The site on this tetratricopeptide repeat protein from Alistipes posed a problem of mixed chemistry. Its helices offered a long strip of aliphatic and aromatic side chains, interrupted and bordered by charges of both signs. A binder had to cover the nonpolar surface without leaving those charges cut off from water and unpaired.

Target sequence: MGDPADLVALIDAAIESNPENVDLWFGRGRIFFALKQYDESIASFRKVVELKPDLFEGNYYLGVFYTIKADEMNKVMNEKQYSSQAAYDADLKAANAVYMEAIPWFEKAHELKADDFNTLDMLKQLCFRLRDEPGIQEKYDKYFPLWKAAKGE

Starting binder, a 65-residue minibinder with two helices facing the site: MSKSEELEERIDELEEELEERLKEFVKEAKKSGDTSVLSRALKFVDEKVDVLIDLIIELIRERFR

All structures and outcomes here were computed rather than measured, with each change judged from a predicted complex. Every round altered the binder in the baseline, the best design up to that point.

## Round 1

Methionine went in place of both Leu18, which grazed target Ala34, and Val26, which lay against the target's N-terminal stretch from Gly2 to Leu7. Predicted binding was unchanged, and the starting design remained the baseline. Met18 packed on Ala34, while Met26 left the N-terminus for target Leu35, apparently trading one patch for another.

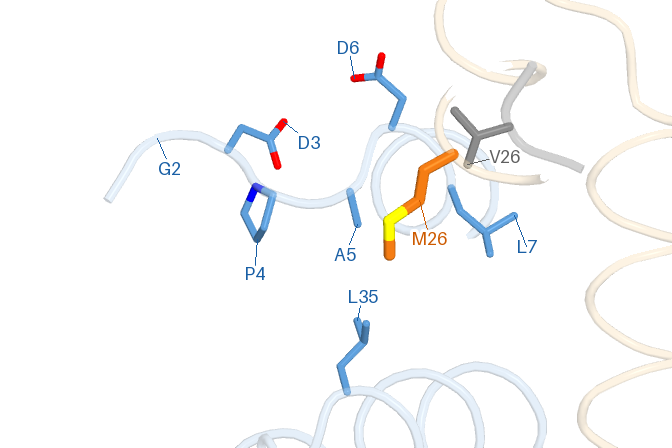
Methionine in place of Val26 near target Gly2 to Leu7 and Leu35, with the old side chain gray, the new one orange and target residues blue. The close-ups each come from a single predicted structure, whose polar contacts are dashed; the discussion ignores those that don't recur across predictions.

## Round 2

Lysine went in place of Leu22, which packed on target Pro4 and Leu7, and serine in place of Asp50, which paired with target Arg30 and hydrogen-bonded to target Tyr61. The complex was predicted to be looser, and neither change was kept. Lys22 shifted to target Leu35, and Ser50 kept only a hydrogen bond to Arg30. Putting a charge into nonpolar packing may have been costly, though the serine could have contributed.

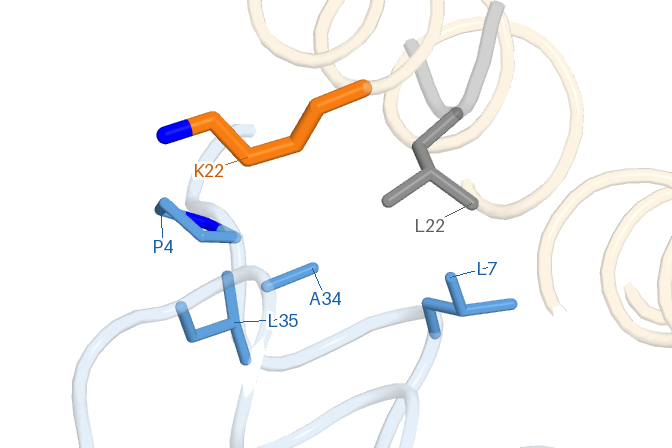
Lysine in place of Leu22, with target Pro4, Leu7, Ala34 and Leu35.

## Round 3

Valine went in place of Ala41, which touched target Leu7, and proline in place of Asp50, the partner of target Arg30 and Tyr61. This binder was predicted to stick better and became the baseline. Val41 reached target Ile31, while Pro50 only brushed Arg30 and Tyr61. The salt bridge was evidently dispensable here, so its loss alone was an unlikely explanation for round 2. The contacts did not explain why proline, usually disruptive within a helix, was accommodated.

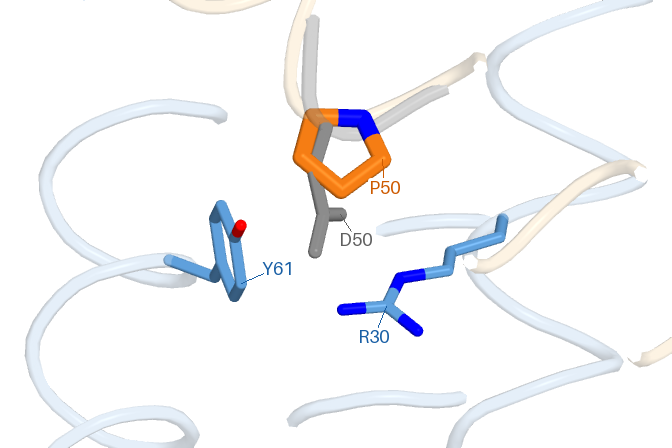
Proline in place of Asp50, with target Arg30 and Tyr61.

## Round 4

Alanine went in place of Ile60, which packed on target Thr67, Ile68 and Asp71, and leucine in place of Arg63, which paired with Asp71. Predicted binding held level, so the baseline stood. Neither new residue kept a steady contact, and binder Phe64 lost much of its packing. The binder's C-terminal end seemed to contribute less than its contacts implied.

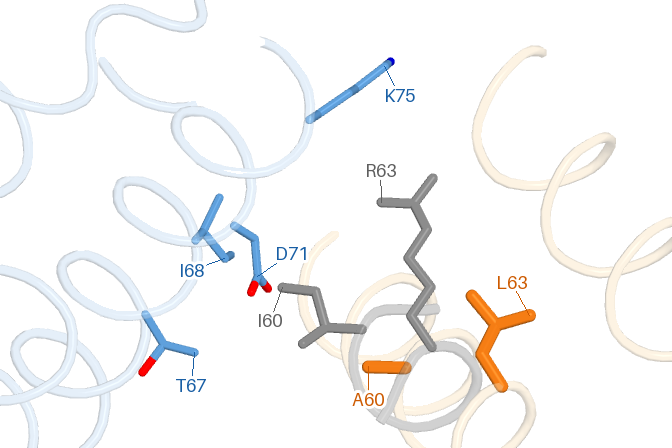
Alanine in place of Ile60 and leucine in place of Arg63, with target Thr67, Ile68, Asp71 and Lys75.

## Round 5

Glutamate went in place of Asp46, which formed a salt bridge with target Arg30, and serine in place of Phe64, which rested on target Tyr99, Gln125, Leu126 and Arg129. The modelled complex was likely no different, and the changes were dropped. Glu46 touched Arg30 without pairing, and Ser64 hydrogen-bonded to Gln125. Neither the ion pair nor the ring appeared essential.

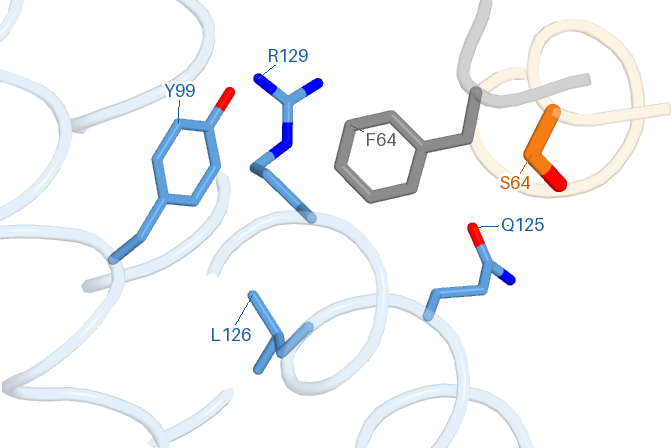
Serine in place of Phe64, with target Tyr99, Gln125, Leu126 and Arg129.

## Round 6

Alanine went in place of both Val41, on target Ile31, and Asp46, paired with target Arg30. The binder was predicted to stick as well as the baseline, which stayed. Ala41 returned to target Leu7, and Ala46 hardly reached Arg30. This hinted that Pro50 had mattered more than Val41 in round 3, although the accompanying change left that uncertain.

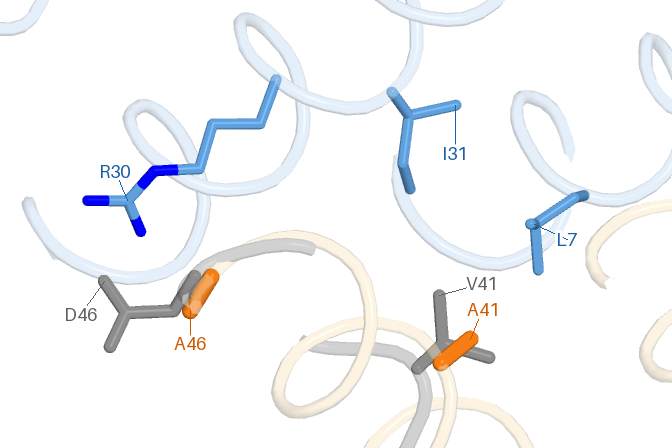
Alanine in place of Val41 and Asp46, with target Leu7, Arg30 and Ile31.

## Round 7

Isoleucine went in place of both Val26, on target Gly2, Asp3, Asp6 and Leu7, and Val37, which skimmed target Leu10. Computed binding did not move, and neither was adopted. Ile37 packed on Leu10, but Ile26 lost Asp6 and binder Leu22 lost Leu7, so small gains and losses may have cancelled.

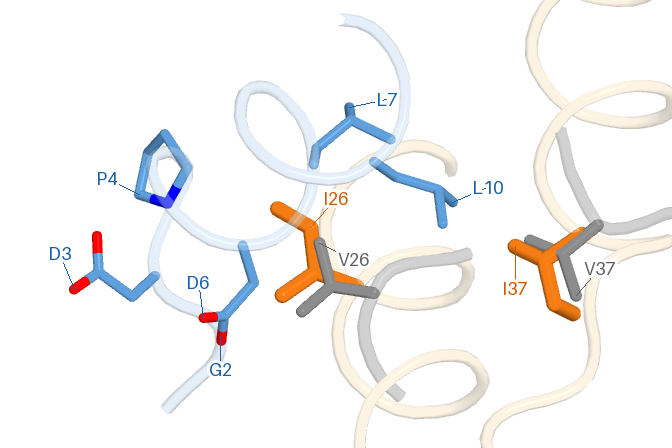
Isoleucine in place of Val26 and Val37, with target Gly2, Asp3, Asp6, Leu7 and Leu10.

## Round 8

Aspartate went in place of Leu38, which covered target Leu10 and Ile11, and tyrosine in place of Phe64, on target Tyr99, Gln125, Leu126 and Arg129. The predicted complex was looser, and both were discarded. Asp38 scarcely met the aliphatic pair, Tyr64 kept only Arg129, and binder Ile60 lost packing. Since serine had been tolerated at 64, aspartate was the likelier cause: it favors helices poorly and holds its charge close to the backbone, with little hydrocarbon to offer.

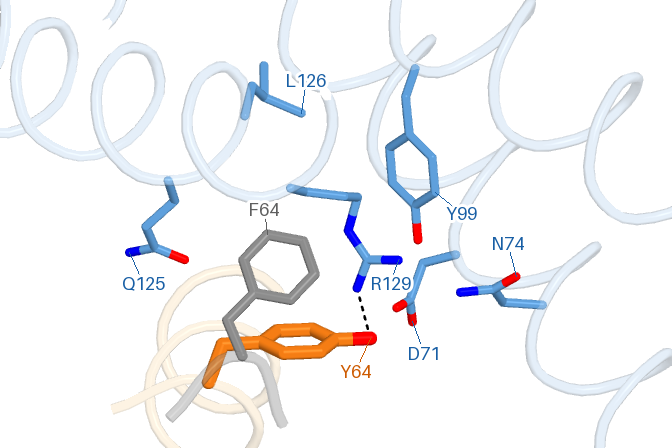
Tyrosine in place of Phe64, with target Tyr99, Gln125, Leu126 and Arg129.

## Round 9

Serine went in place of Glu15, which paired with target Lys36, and glycine in place of Ile56, which packed on target Phe33 and Ile68. The binder was expected to hold about as well, leaving the baseline in place. Both new residues made only glancing contact. Binder Asp12 took over the salt bridge to Lys36 and binder Glu19 met target Leu35, perhaps compensating.

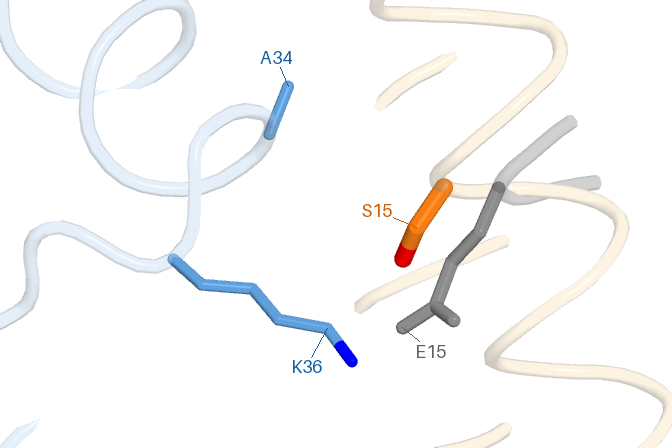
Serine in place of Glu15, with target Ala34 and Lys36.

## Round 10

Glutamine went in place of Asp46, the partner of target Arg30, and methionine in place of Ile53, which sat against target Phe33, Tyr61 and Phe65. Predicted binding was unchanged, as was the baseline. Gln46 packed on Arg30, and Met53 kept the aromatic cluster while adding target Val64. A flexible nonpolar chain seemed an adequate substitute there.

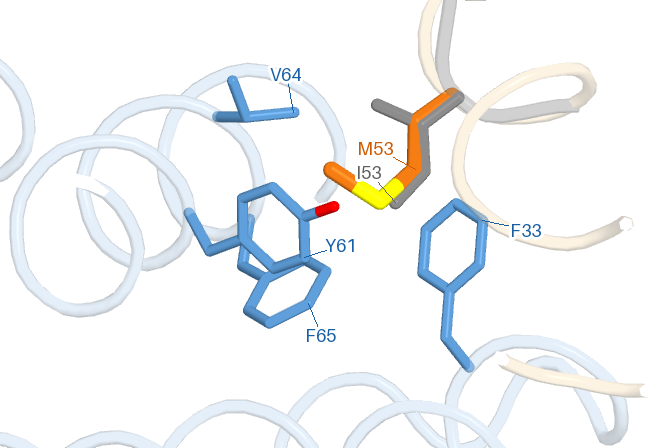
Methionine in place of Ile53, with target Phe33, Tyr61, Val64 and Phe65.

## Round 11

Lysine went in place of Val26, on the target's N-terminal stretch, again with methionine in place of Ile53 in the aromatic cluster. The modelled complex was likely no different, and neither change was retained. Met53 packed as before, while Lys26 touched only target Asp3, hydrogen-bonding to its backbone. Position 26 apparently did not require a nonpolar residue.

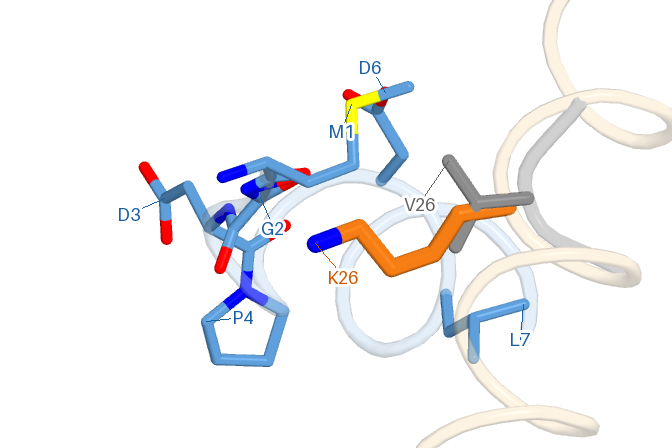
Lysine in place of Val26, with target Met1, Gly2, Asp3, Pro4, Asp6 and Leu7.

## Round 12

Tryptophan went in place of Glu15, paired with target Lys36, and glutamine in place of Arg63, paired with target Asp71. Predicted attachment matched the baseline, which was kept. Trp15 spread over target Phe33, Ala34 and Lys36 and hydrogen-bonded to the Ala34 backbone. Gln63 made no lasting contact, and binder Ile60 and Phe64 lost some packing, possibly offsetting the indole's added surface.

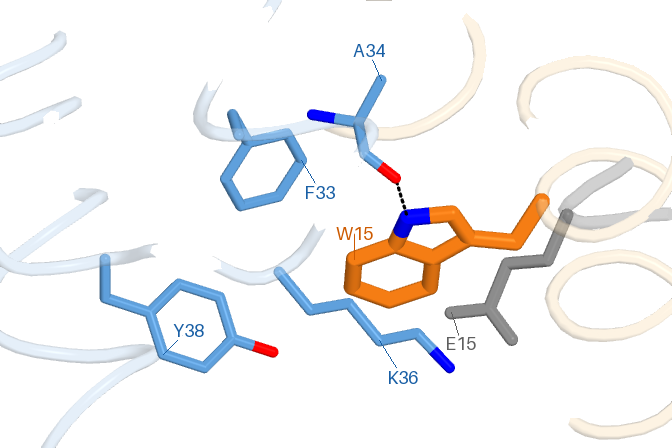
Tryptophan in place of Glu15, with target Phe33, Ala34 and Lys36.

## Round 13

Glycine went in place of Ala29, which grazed target Leu10, and glutamate in place of Ile60, on target Thr67, Ile68 and Asp71. Computed binding stayed level, and the baseline continued. Gly29 lost touch with the target, Glu60 sat near the like charge of Asp71, and binder Arg63 lost its salt bridge. As in round 4, this end seemed forgiving.

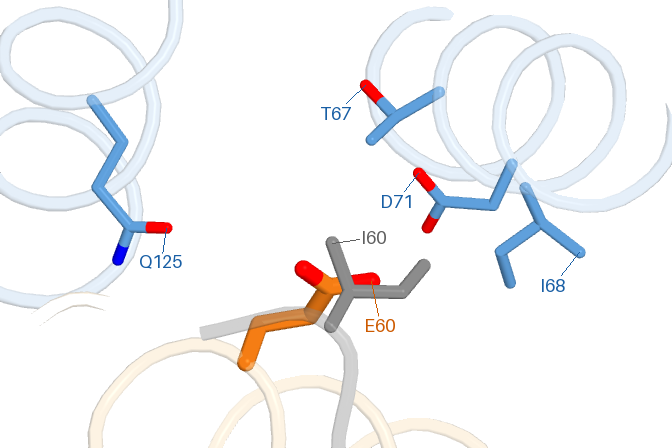
Glutamate in place of Ile60, with target Thr67, Ile68 and Asp71.

## Round 14

Methionine went in place of Phe25, which brushed target Leu7, and arginine in place of Leu42, which lay over target Gly27. The complex was predicted to be about as tight, and neither change went forward. Met25 found no steady partner. Arg42 still covered Gly27 and reached target Asp23 with a salt bridge and a backbone hydrogen bond, suggesting that a charge could fit where it found a partner.

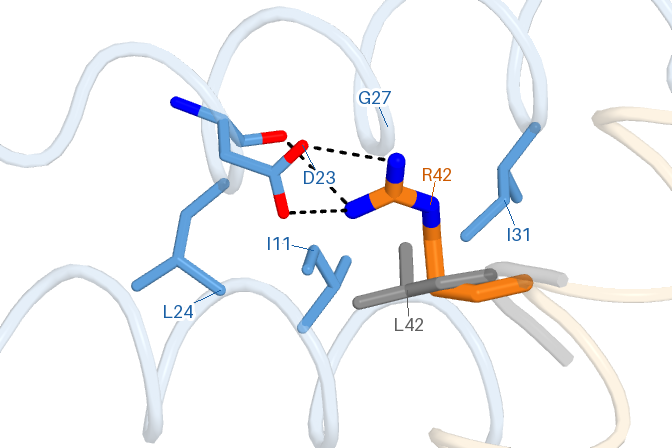
Arginine in place of Leu42, with target Ile11, Asp23 and Gly27.

## Round 15

Glutamate went in place of both Asp46 and Arg63, the salt-bridge partners of target Arg30 and Asp71 respectively. The binder was predicted to stick equally well, and the baseline held. Both bridges vanished, and Glu63 faced Asp71 with a like charge. Water may have screened these interactions enough to make them minor.

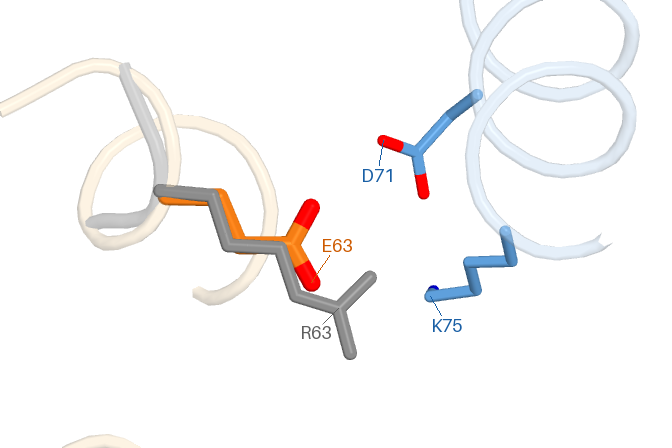
Glutamate in place of Arg63, with target Asp71 and Lys75.

## Round 16

Phenylalanine went in place of Leu18, on target Ala34, and tyrosine in place of Val49, on target Arg30 and Phe33. Predicted binding was greatly weakened, and both were rejected. Phe18 stayed on Ala34. Tyr49 extended to target Tyr61 and Phe65, while binder Ile53 lost Phe65, Val45 lost target Ile31, and Leu38 lost target Leu10. The tyrosine probably crowded the center and displaced its neighbors, though Phe18 could not be cleared.

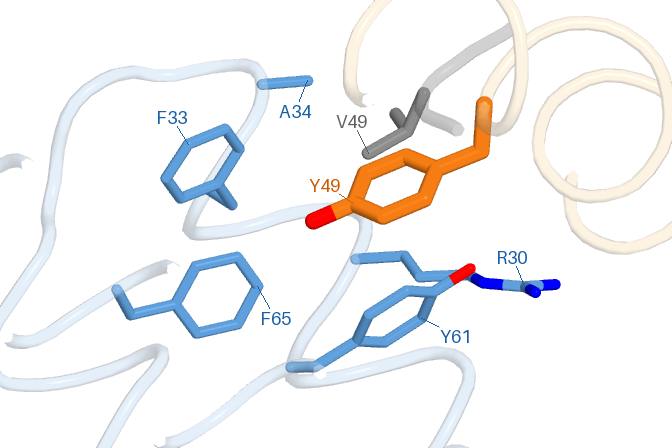
Tyrosine in place of Val49, with target Arg30, Phe33, Tyr61 and Phe65.

## Round 17

Isoleucine went in place of Val26, on the target's N-terminal stretch, and glutamate in place of Leu38, on target Leu10 and Ile11. The modelled complex was likely no different, so the baseline remained. Ile26 exchanged target Asp6 for Pro4. Glu38 still packed on Leu10, and binder Leu42 picked up Ile11. Glutamate's extra methylene and greater helix preference may explain the contrast with aspartate, though the accompanying changes differed.

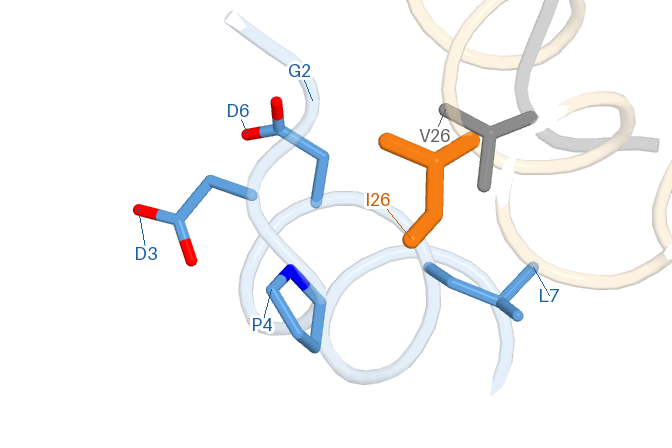
Isoleucine in place of Val26, with target Gly2, Asp3, Pro4, Asp6 and Leu7.

## Round 18

Alanine went in place of Val26, on target Gly2, Asp3, Asp6 and Leu7, and lysine in place of Ile56, on target Phe33 and Ile68. The binder was predicted to stick better, and both changes were kept. Lys56 preserved that packing while adding a hydrogen bond to target Tyr38 and a salt bridge to target Glu72. Ala26 kept only Gly2 and Asp3, as binder Lys23 met target Pro4 and Phe25 settled on Leu7. Lysine's nonpolar stem and charged tip offered a plausible explanation, but the smaller alanine may also have helped the first helix seat.

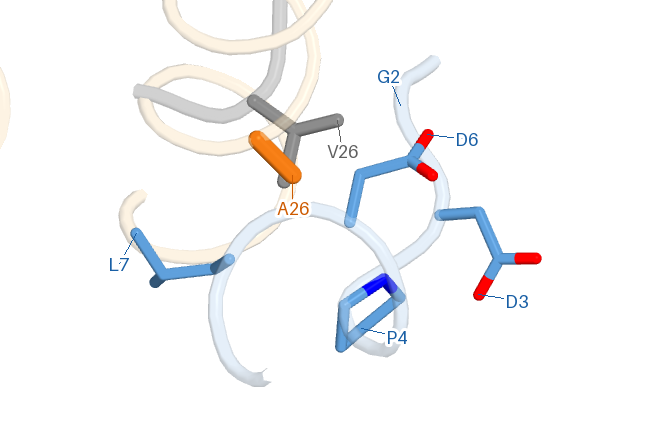
Alanine in place of Val26, with target Gly2, Asp3, Pro4, Asp6 and Leu7.

## The resulting design

The best design carried Ala26, Val41, Pro50 and Lys56. It was predicted to bind better than the start, with a confidently modelled interface.

Final sequence: MSKSEELEERIDELEEELEERLKEFAKEAKKSGDTSVLSRVLKFVDEKVPVLIDLKIELIRERFR

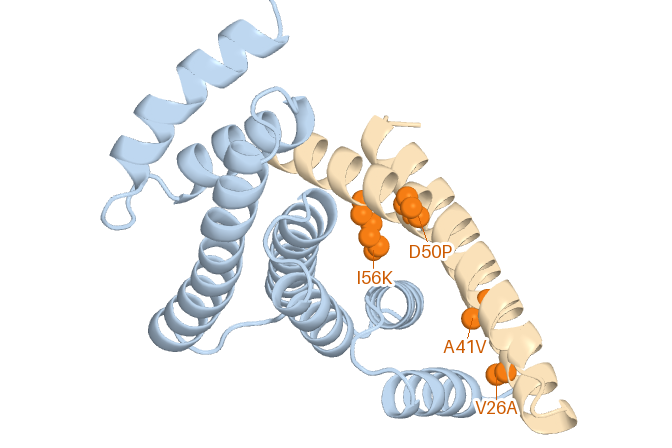
The final complex, with the target pale blue, the binder pale orange and side chains that differ from the start as orange spheres.

## What the target wants

The predictions favored a compact nonpolar face on the second helix. Binder Leu38 covered target Leu10 and Ile11, while Val45, Val49, Leu52 and Ile53 lined target Arg30, Ile31, Phe33, Tyr61 and Phe65. Methionine also served at 53, but 45 and 52 were never varied. On the first helix, Leu22 covered target Leu7 and Leu35.

The designs with improved predictions combined proline at binder position 50 with valine at 41, then added alanine at 26 with lysine at 56, where a long chain could cross nonpolar surface to reach target Tyr38 and Glu72. Because changes came in pairs, individual credit remained uncertain. Binder positions 15, 26, 46, 60 and 63 tolerated varied chemistry, and the original salt bridges at 15, 46 and 63 appeared optional.

The predictions argued most strongly against aromatic bulk at 49 and 18 together, with 49 the main suspect. They also disfavored lysine at 22 with serine at 50, and aspartate at 38 with tyrosine at 64. On the whole they favored modest aliphatic side chains in the center, with charges on chains long enough to reach water or a partner.